Edits to an antibody Fv against Halomonas NapD

The surface of the Halomonas chaperone NapD covered by the starting antibody Fv consisted mostly of β-strands, with a patch of hydrophobic side chains bordered by charged ones. All structures and effects on binding described here came from computational prediction, and none was measured at the bench.

Target sequence: MSDQLLHIISFIVHARPEALKQTAEWITQHSIGEVMGEDAAGKLVVVAEHTDEQQLLALMDHVREQPGVIDAAFVYHEVVDALTADEPHVQEGEQ

Starting Fv: VH: QVQLQQPGAELVMPGASVKLSCKASGYTFTMDFMHWVKQRPGEGLEWIGEILPVLDKINDNQKFKGKATLTVDKSSSTAYMQLSSLTSEDSAVYYCARADFLEYGYGAMDYWGQGTSVTVSS VL: DIQMTQSPSSLSASLGGKVTITCKASQDIYDYLAWYQHKPGKGPRLLIHYASRLAPGIPSRFSGSGSGRDYSFSISNLEPVDIATYYCLQFYRGYTFGAGTKLELK

Residues were numbered sequentially along each chain, without an antibody numbering scheme. At the start, heavy-chain CDR-H1 lay along the NapD segment from Gly37 to Val45, CDR-H2 covered NapD Met36, Val45, Val47 and Tyr76, and CDR-H3 reached NapD Ile12, His14 and Lys43. Each mutant was made from, and compared with, the best design so far, called the template.

The first mutant combined heavy-chain G105M and Y106K in CDR-H3, where neither original residue had a steady contact with NapD. It ranked worse than the template and could not be placed reliably on the target, so no contacts were available to explain the result.

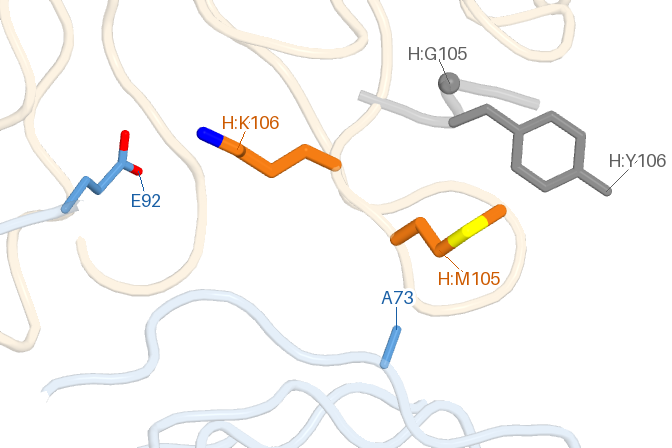
Heavy-chain G105M and Y106K overlaid on the template's pose, with old side chains gray, new ones orange, and NapD Ala73 and Glu92 blue. Dashes in these pictures mark polar contacts in a single prediction; only those that persist from model to model count as bonds in the text.

Heavy-chain Y106K was then paired with light-chain D31N, which removed a charge from a CDR-L1 position that also lacked a lasting contact. The pair was predicted to be harmful. The Fv's position became uncertain, and neither edit could be blamed separately.

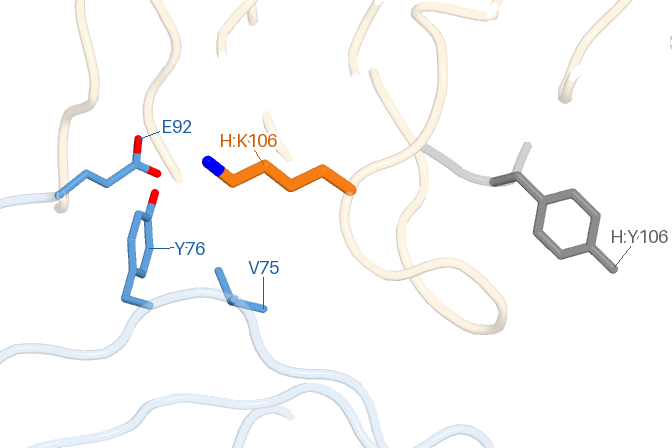
Heavy-chain Y106K overlaid on the template's pose, with NapD Val75, Tyr76 and Glu92.

The next mutant carried heavy-chain N59A and G105M with light-chain D31N, all at positions that did not consistently touch NapD. It was inferior by the score. No dependable binding geometry emerged, and the cause remained unclear.

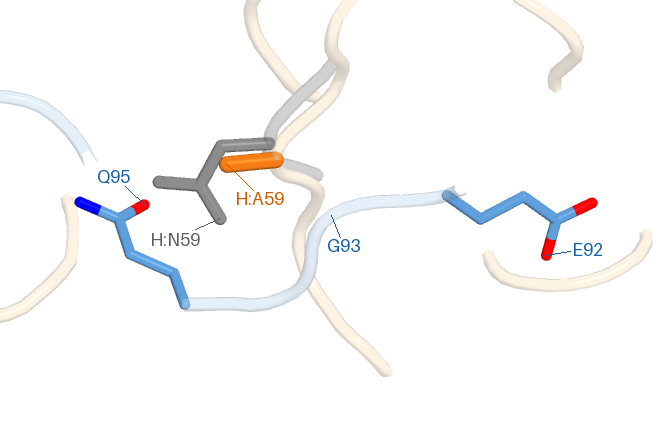
Heavy-chain N59A with NapD Glu92, Gly93 and Gln95.

Heavy-chain L55G and F101V shortened two hydrophobic residues. Leu55 had rested against NapD Met36, Val45, Val47 and Tyr76, and Phe101 against NapD Ile12. The modelled interface deteriorated sharply, leaving no trustworthy pose. Reduced cover of the nonpolar strand surface was the likely reason.

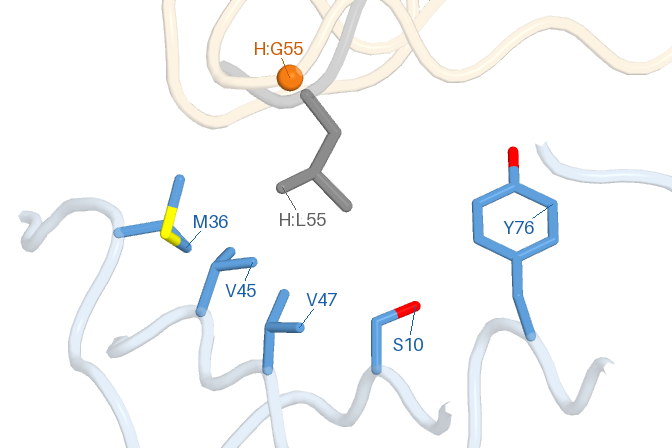
Heavy-chain L55G overlaid on the template's pose, with NapD Met36, Val45, Val47 and Tyr76.

Heavy-chain L52Y enlarged a residue that only grazed NapD Val75 and Tyr76, while heavy-chain L102N replaced one lying against NapD His14, Ala41 and Lys43. This mutant ranked far worse, and its placement was unresolved. The tyrosine may have been too bulky, or the polar asparagine a poor substitute for leucine's hydrocarbon surface.

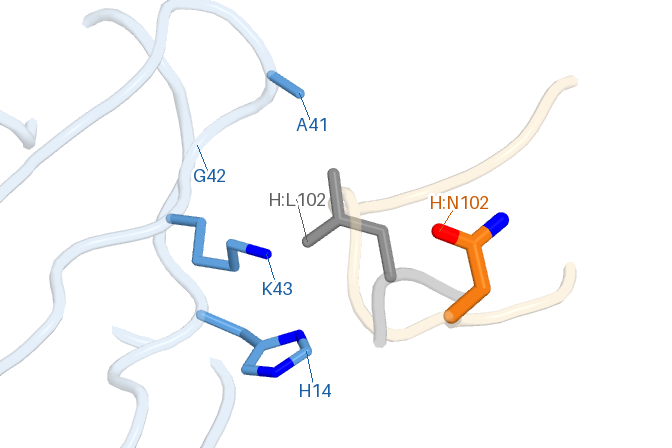
Heavy-chain L102N with NapD His14, Ala41, Gly42 and Lys43.

In CDR-H1, heavy-chain M31E, D32Y and F33A came together. Met31 had nestled against NapD residues 37–39 and 43–45, Asp32 had formed a salt bridge with NapD Lys43, and Phe33 had touched NapD Val75 and Tyr76. The set was predicted to be very harmful and gave no reliable complex, plausibly because it removed a charge pair and nonpolar contacts at once.

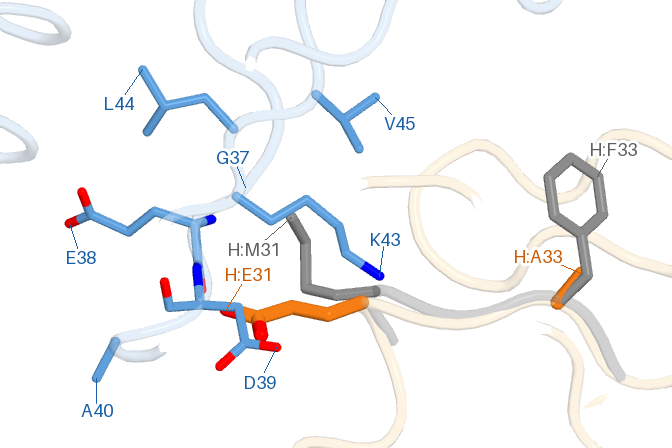
Heavy-chain M31E and F33A overlaid on the template's pose, with NapD Glu38, Asp39, Lys43 and Val45.

A related mutant, heavy-chain M31E with D32S, replaced the same methionine and salt-bridging aspartate but retained heavy-chain Phe33. It too was far inferior by the score, with an uncertain pose, so keeping the ring was not enough. Glutamate may have been repelled by NapD Glu38 and Asp39, and serine could not balance the charge of NapD Lys43.

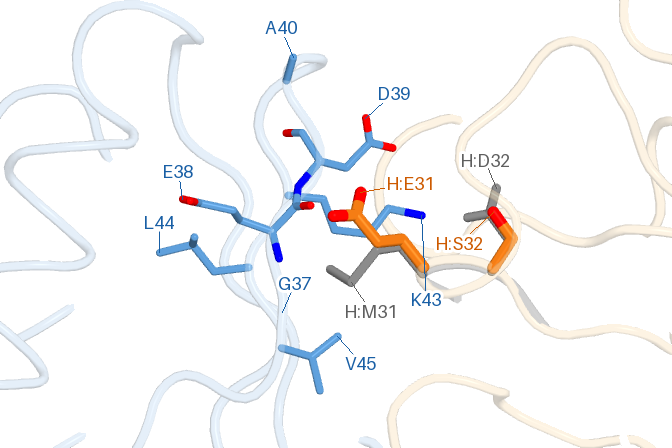
Heavy-chain M31E and D32S overlaid on the template's pose, with NapD Glu38, Asp39 and Lys43.

Heavy-chain G105M and Y106K returned alongside light-chain Y32K. None of the replaced residues had engaged NapD steadily. The modelled interface improved greatly, and this mutant replaced the starting Fv as the template. In a shifted pose, heavy-chain Met105 lay against NapD Ile12, Val13, His14, Asp71, Ala72 and Ala73, a largely nonpolar site suited to a flexible hydrophobic side chain. Heavy-chain Lys106 met NapD Val75 and Gln95. Heavy-chain Leu52 and Phe101 both reached NapD Val45, and the latter also NapD Lys43, which lost its backbone hydrogen bond with heavy-chain Met31.

Only light-chain Y32K separated this mutant from the first, so it made the difference in this background. The new lysine had no stable target contact, however, and its effect was presumably indirect.

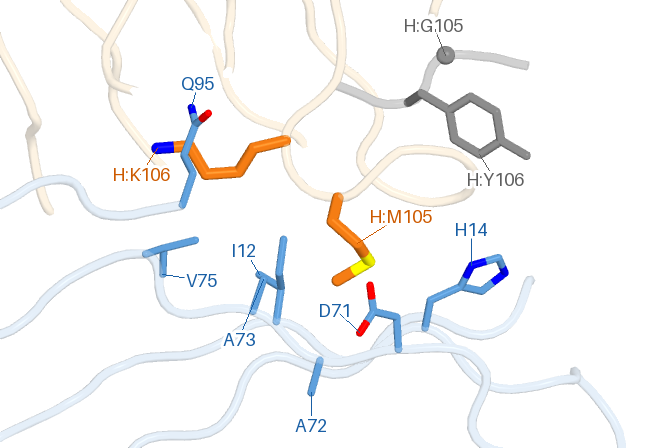
Heavy-chain G105M and Y106K, with the earlier Fv overlaid on the mutant's pose, beside NapD Ile12, His14, Ala73, Val75 and Gln95.

Heavy-chain F33Y added a hydroxyl to the ring touching NapD Val75, and heavy-chain L55S replaced the leucine covering NapD Met36, Val45 and Tyr76. The mutant ranked far worse and had no well-defined pose. Serine, like glycine earlier, probably covered the hydrophobic patch poorly, though the tyrosine could also have contributed.

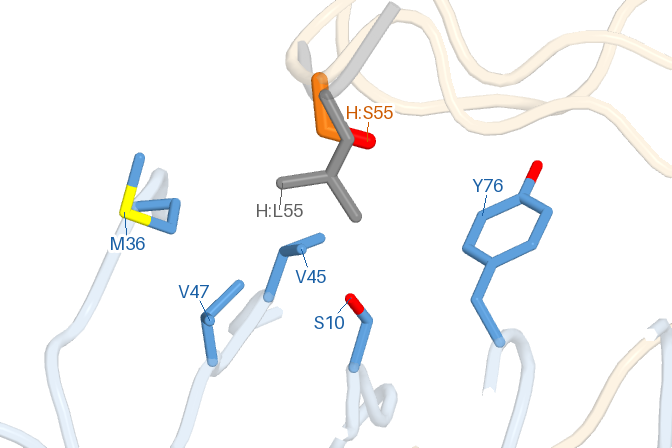
Heavy-chain L55S overlaid on the template's pose, with NapD Met36, Val45, Val47 and Tyr76.

Heavy-chain F101S and L102V followed. Phe101 had contacted NapD Ile12, Lys43 and Val45, while Leu102 had touched NapD His14, Ala41 and Lys43 and made a backbone hydrogen bond to that histidine. These edits were predicted to be harmful. The serine made no steady contact, and the valine kept NapD His14 and Lys43 but lost Ala41 and the hydrogen bond. Heavy-chain Leu52 also left NapD Val45. The smaller side chains apparently underfilled the site.

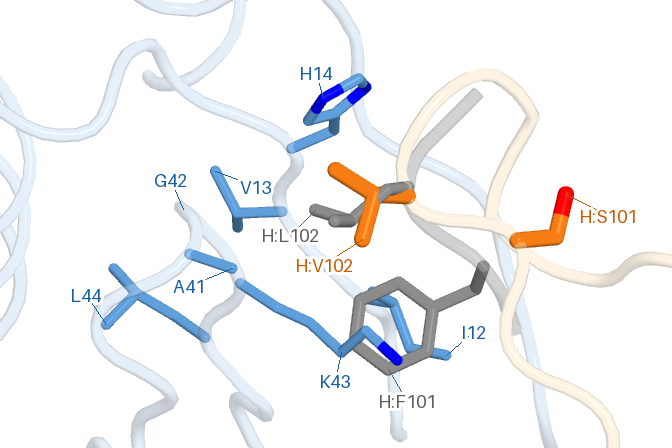
Heavy-chain F101S and L102V with NapD Ile12, His14, Ala41 and Lys43.

In CDR-H2, heavy-chain V54L, L55I and N59S were combined. Val54 had touched NapD Val45, Leu55 had covered NapD Met36, Val45 and Tyr76, and Asn59 had hydrogen-bonded to the backbone of NapD Gly93. The modelled interface deteriorated severely, and the Fv could not be positioned with confidence. Since positions 54 and 55 stayed hydrophobic, shape may have mattered there, although the serine's effect was not separated.

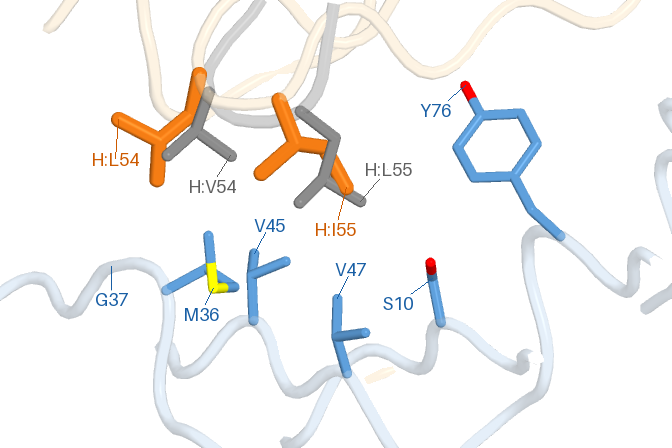
Heavy-chain V54L and L55I overlaid on the template's pose, with NapD Met36, Val45, Val47 and Tyr76.

Heavy-chain M31G removed the side chain lying along NapD residues 37–39 and 43–45, and heavy-chain D100E lengthened an acid paired with NapD Lys43. By the score, the result was far inferior. Its pose was unreliable, perhaps because the methionine's site was left empty or the longer acid fitted poorly.

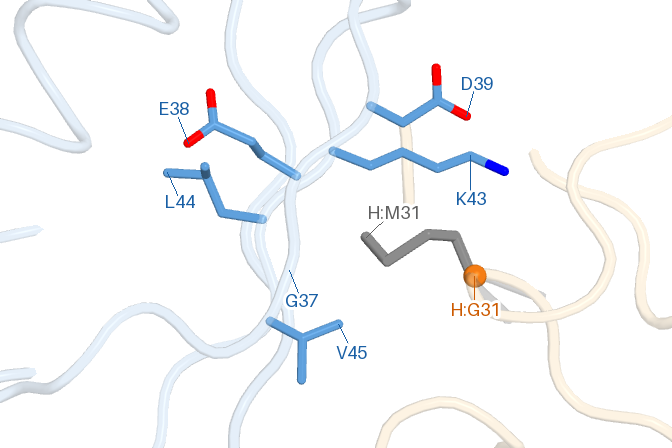
Heavy-chain M31G overlaid on the template's pose, with NapD Gly37 to Asp39 and Lys43 to Val45.

Another mutant joined heavy-chain K57R, M105G and K106G. Lys57 had formed a salt bridge with NapD Glu78 and held NapD Tyr76 through close contact and a backbone hydrogen bond. Met105 had occupied the site around NapD Ile12 and Ala73, and Lys106 had touched NapD Val75 and Gln95. The mutant ranked worse. Arginine preserved the contacts of Lys57, but neither glycine engaged the target, and heavy-chain Leu52 and Phe101 lost contacts, although heavy-chain Met31 regained its hydrogen bond. Stripping the CDR-H3 side chains, which could also loosen the loop, was the likelier cause.

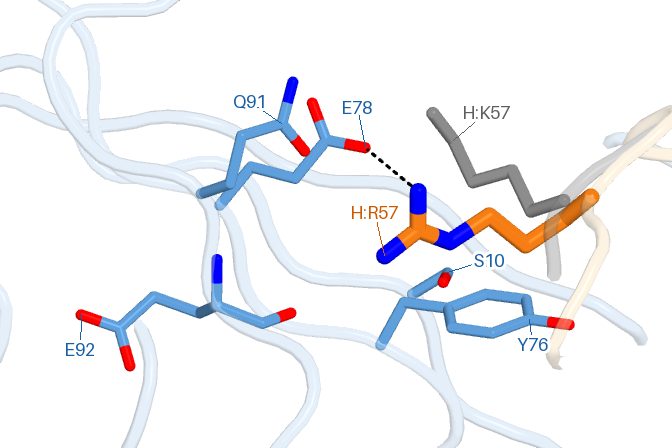
Heavy-chain K57R with NapD Ser10, Tyr76, Glu78, Gln91 and Glu92.

Heavy-chain F33T, L102G and K106G came next. Phe33 had rested on NapD Val75, Leu102 on NapD His14, Ala41 and Lys43, and Lys106 on NapD Val75 and Gln95. The modelled interface deteriorated steeply, and no convincing placement was found. The three smaller residues probably gave up too much contact surface, and two added glycines may have made CDR-H3 too flexible.

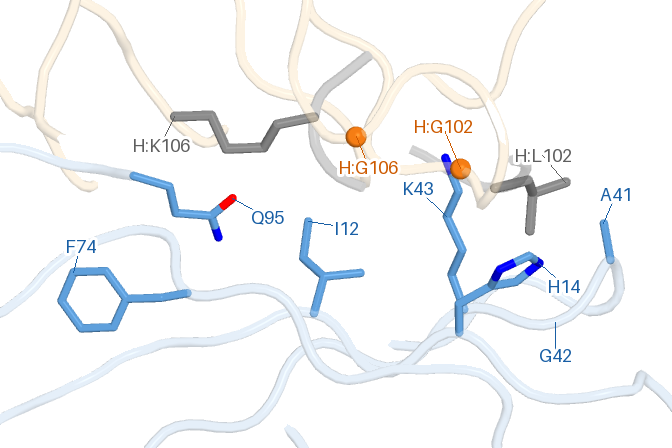
Heavy-chain L102G and K106G with NapD Ile12, His14, Ala41, Lys43 and Gln95.

Heavy-chain K57R and K106G were also tried as a pair, with Met105 retained, again replacing the lysines beside NapD Glu78 and Val75. This mutant was predicted to be very harmful. Arginine kept the salt bridge but lost the backbone hydrogen bond to NapD Tyr76, and glycine made no lasting contact. Heavy-chain Leu52 and Phe101 both withdrew from NapD Val45, suggesting a less snug fit. The contacts did not clearly explain why the drop was larger with the methionine present.

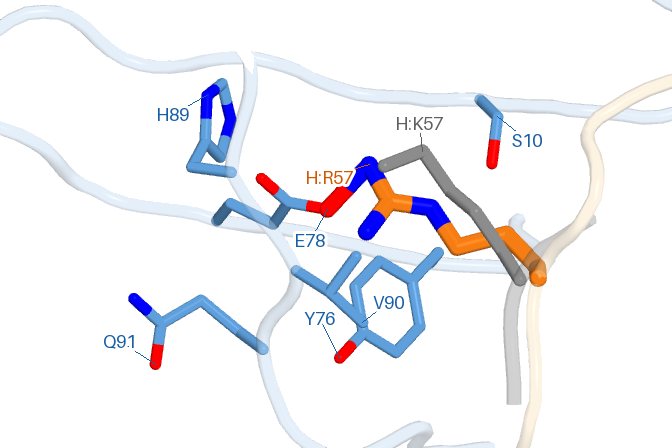
Heavy-chain K57R with NapD Ser10, Tyr76, Glu78 and His89 to Gln91.

Heavy-chain N59A removed the amide bonded to the backbone of NapD Gly93, and heavy-chain G107S altered a CDR-H3 residue with no regular target contact. The mutant was superior by the score and became the template. The alanine only brushed NapD Tyr76, and the serine found no steady partner. Elsewhere, heavy-chain Glu50 gained a hydrogen bond to NapD Tyr76, while heavy-chain Lys57 gained one to NapD Ser10 and settled against Glu78. The smaller residue may have let its neighbours approach, or serine may have steadied its loop; neither edit was tested alone.

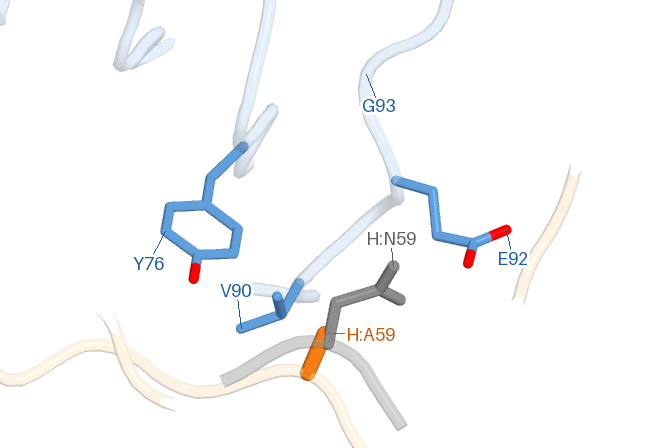
Heavy-chain N59A with NapD Tyr76, Val90, Glu92 and Gly93.

Heavy-chain K57Y and A59W were combined with light-chain R93N. Lys57 had engaged NapD Ser10, Tyr76 and Glu78, Ala59 had skimmed NapD Tyr76, and Arg93 had formed a salt bridge with NapD Glu94. The modelled interface deteriorated greatly. The tyrosine lay against NapD Val75 and Tyr76 and the tryptophan against NapD Glu92 to Glu94, but the asparagine had no stable contact. Both salt bridges disappeared, as did the hydrogen bonds to NapD Ser10 and Tyr76. Aromatic bulk apparently could not replace polar pairing along this acidic edge.

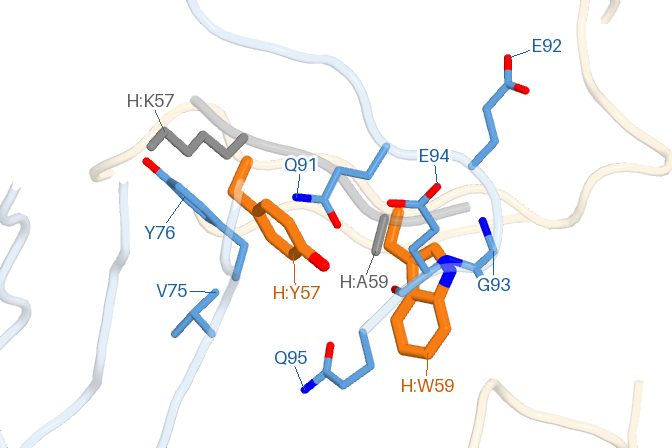
Heavy-chain K57Y and A59W with NapD Val75, Tyr76 and Gln91 to Gln95.

The best design overall carried heavy-chain N59A, G105M, Y106K and G107S with light-chain Y32K. It ranked far better than the starting Fv, and its interface was predicted with confidence.

Final Fv: VH: QVQLQQPGAELVMPGASVKLSCKASGYTFTMDFMHWVKQRPGEGLEWIGEILPVLDKIADNQKFKGKATLTVDKSSSTAYMQLSSLTSEDSAVYYCARADFLEYMKSAMDYWGQGTSVTVSS VL: DIQMTQSPSSLSASLGGKVTITCKASQDIYDKLAWYQHKPGKGPRLLIHYASRLAPGIPSRFSGSGSGRDYSFSISNLEPVDIATYYCLQFYRGYTFGAGTKLELK

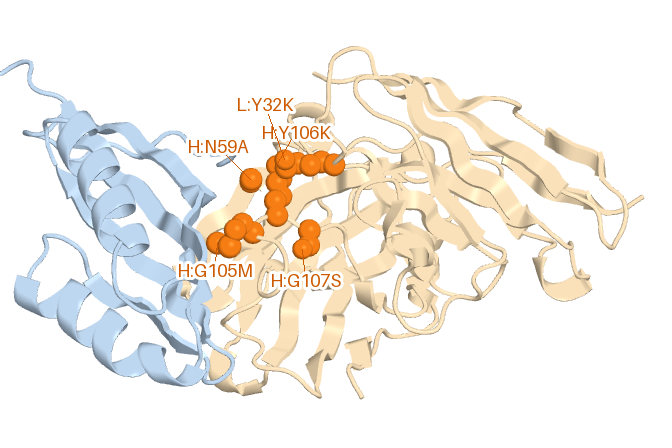
The final complex, with NapD pale blue, the Fv pale orange and side chains that differ from the start as orange spheres.

The predictions favored a binder that covered NapD's strands with well-fitted hydrophobic side chains. Heavy-chain Met31 lay along the target's Gly37–Val45 segment, and heavy-chain Phe33, Leu52, Val54 and Leu55 covered the patch around NapD Met36, Val45, Val75 and Tyr76. Heavy-chain Phe101, Leu102 and Met105 filled the area around NapD Ile12 and His14.

At the rim they favored complementary polar groups: heavy-chain Asp32 opposite NapD Lys43, heavy-chain Glu50 at NapD Tyr76, and the positive heavy-chain Lys57 and light-chain Arg93 opposite NapD Glu78 and Glu94. Light-chain Lys32 mattered without a steady contact of its own. The changes to avoid, all judged in combination with others, were shrinking or reshaping the central hydrophobic residues, making them polar, placing an acid at heavy-chain position 31, reducing heavy-chain Lys106 to glycine, and giving up the rim's salt bridges.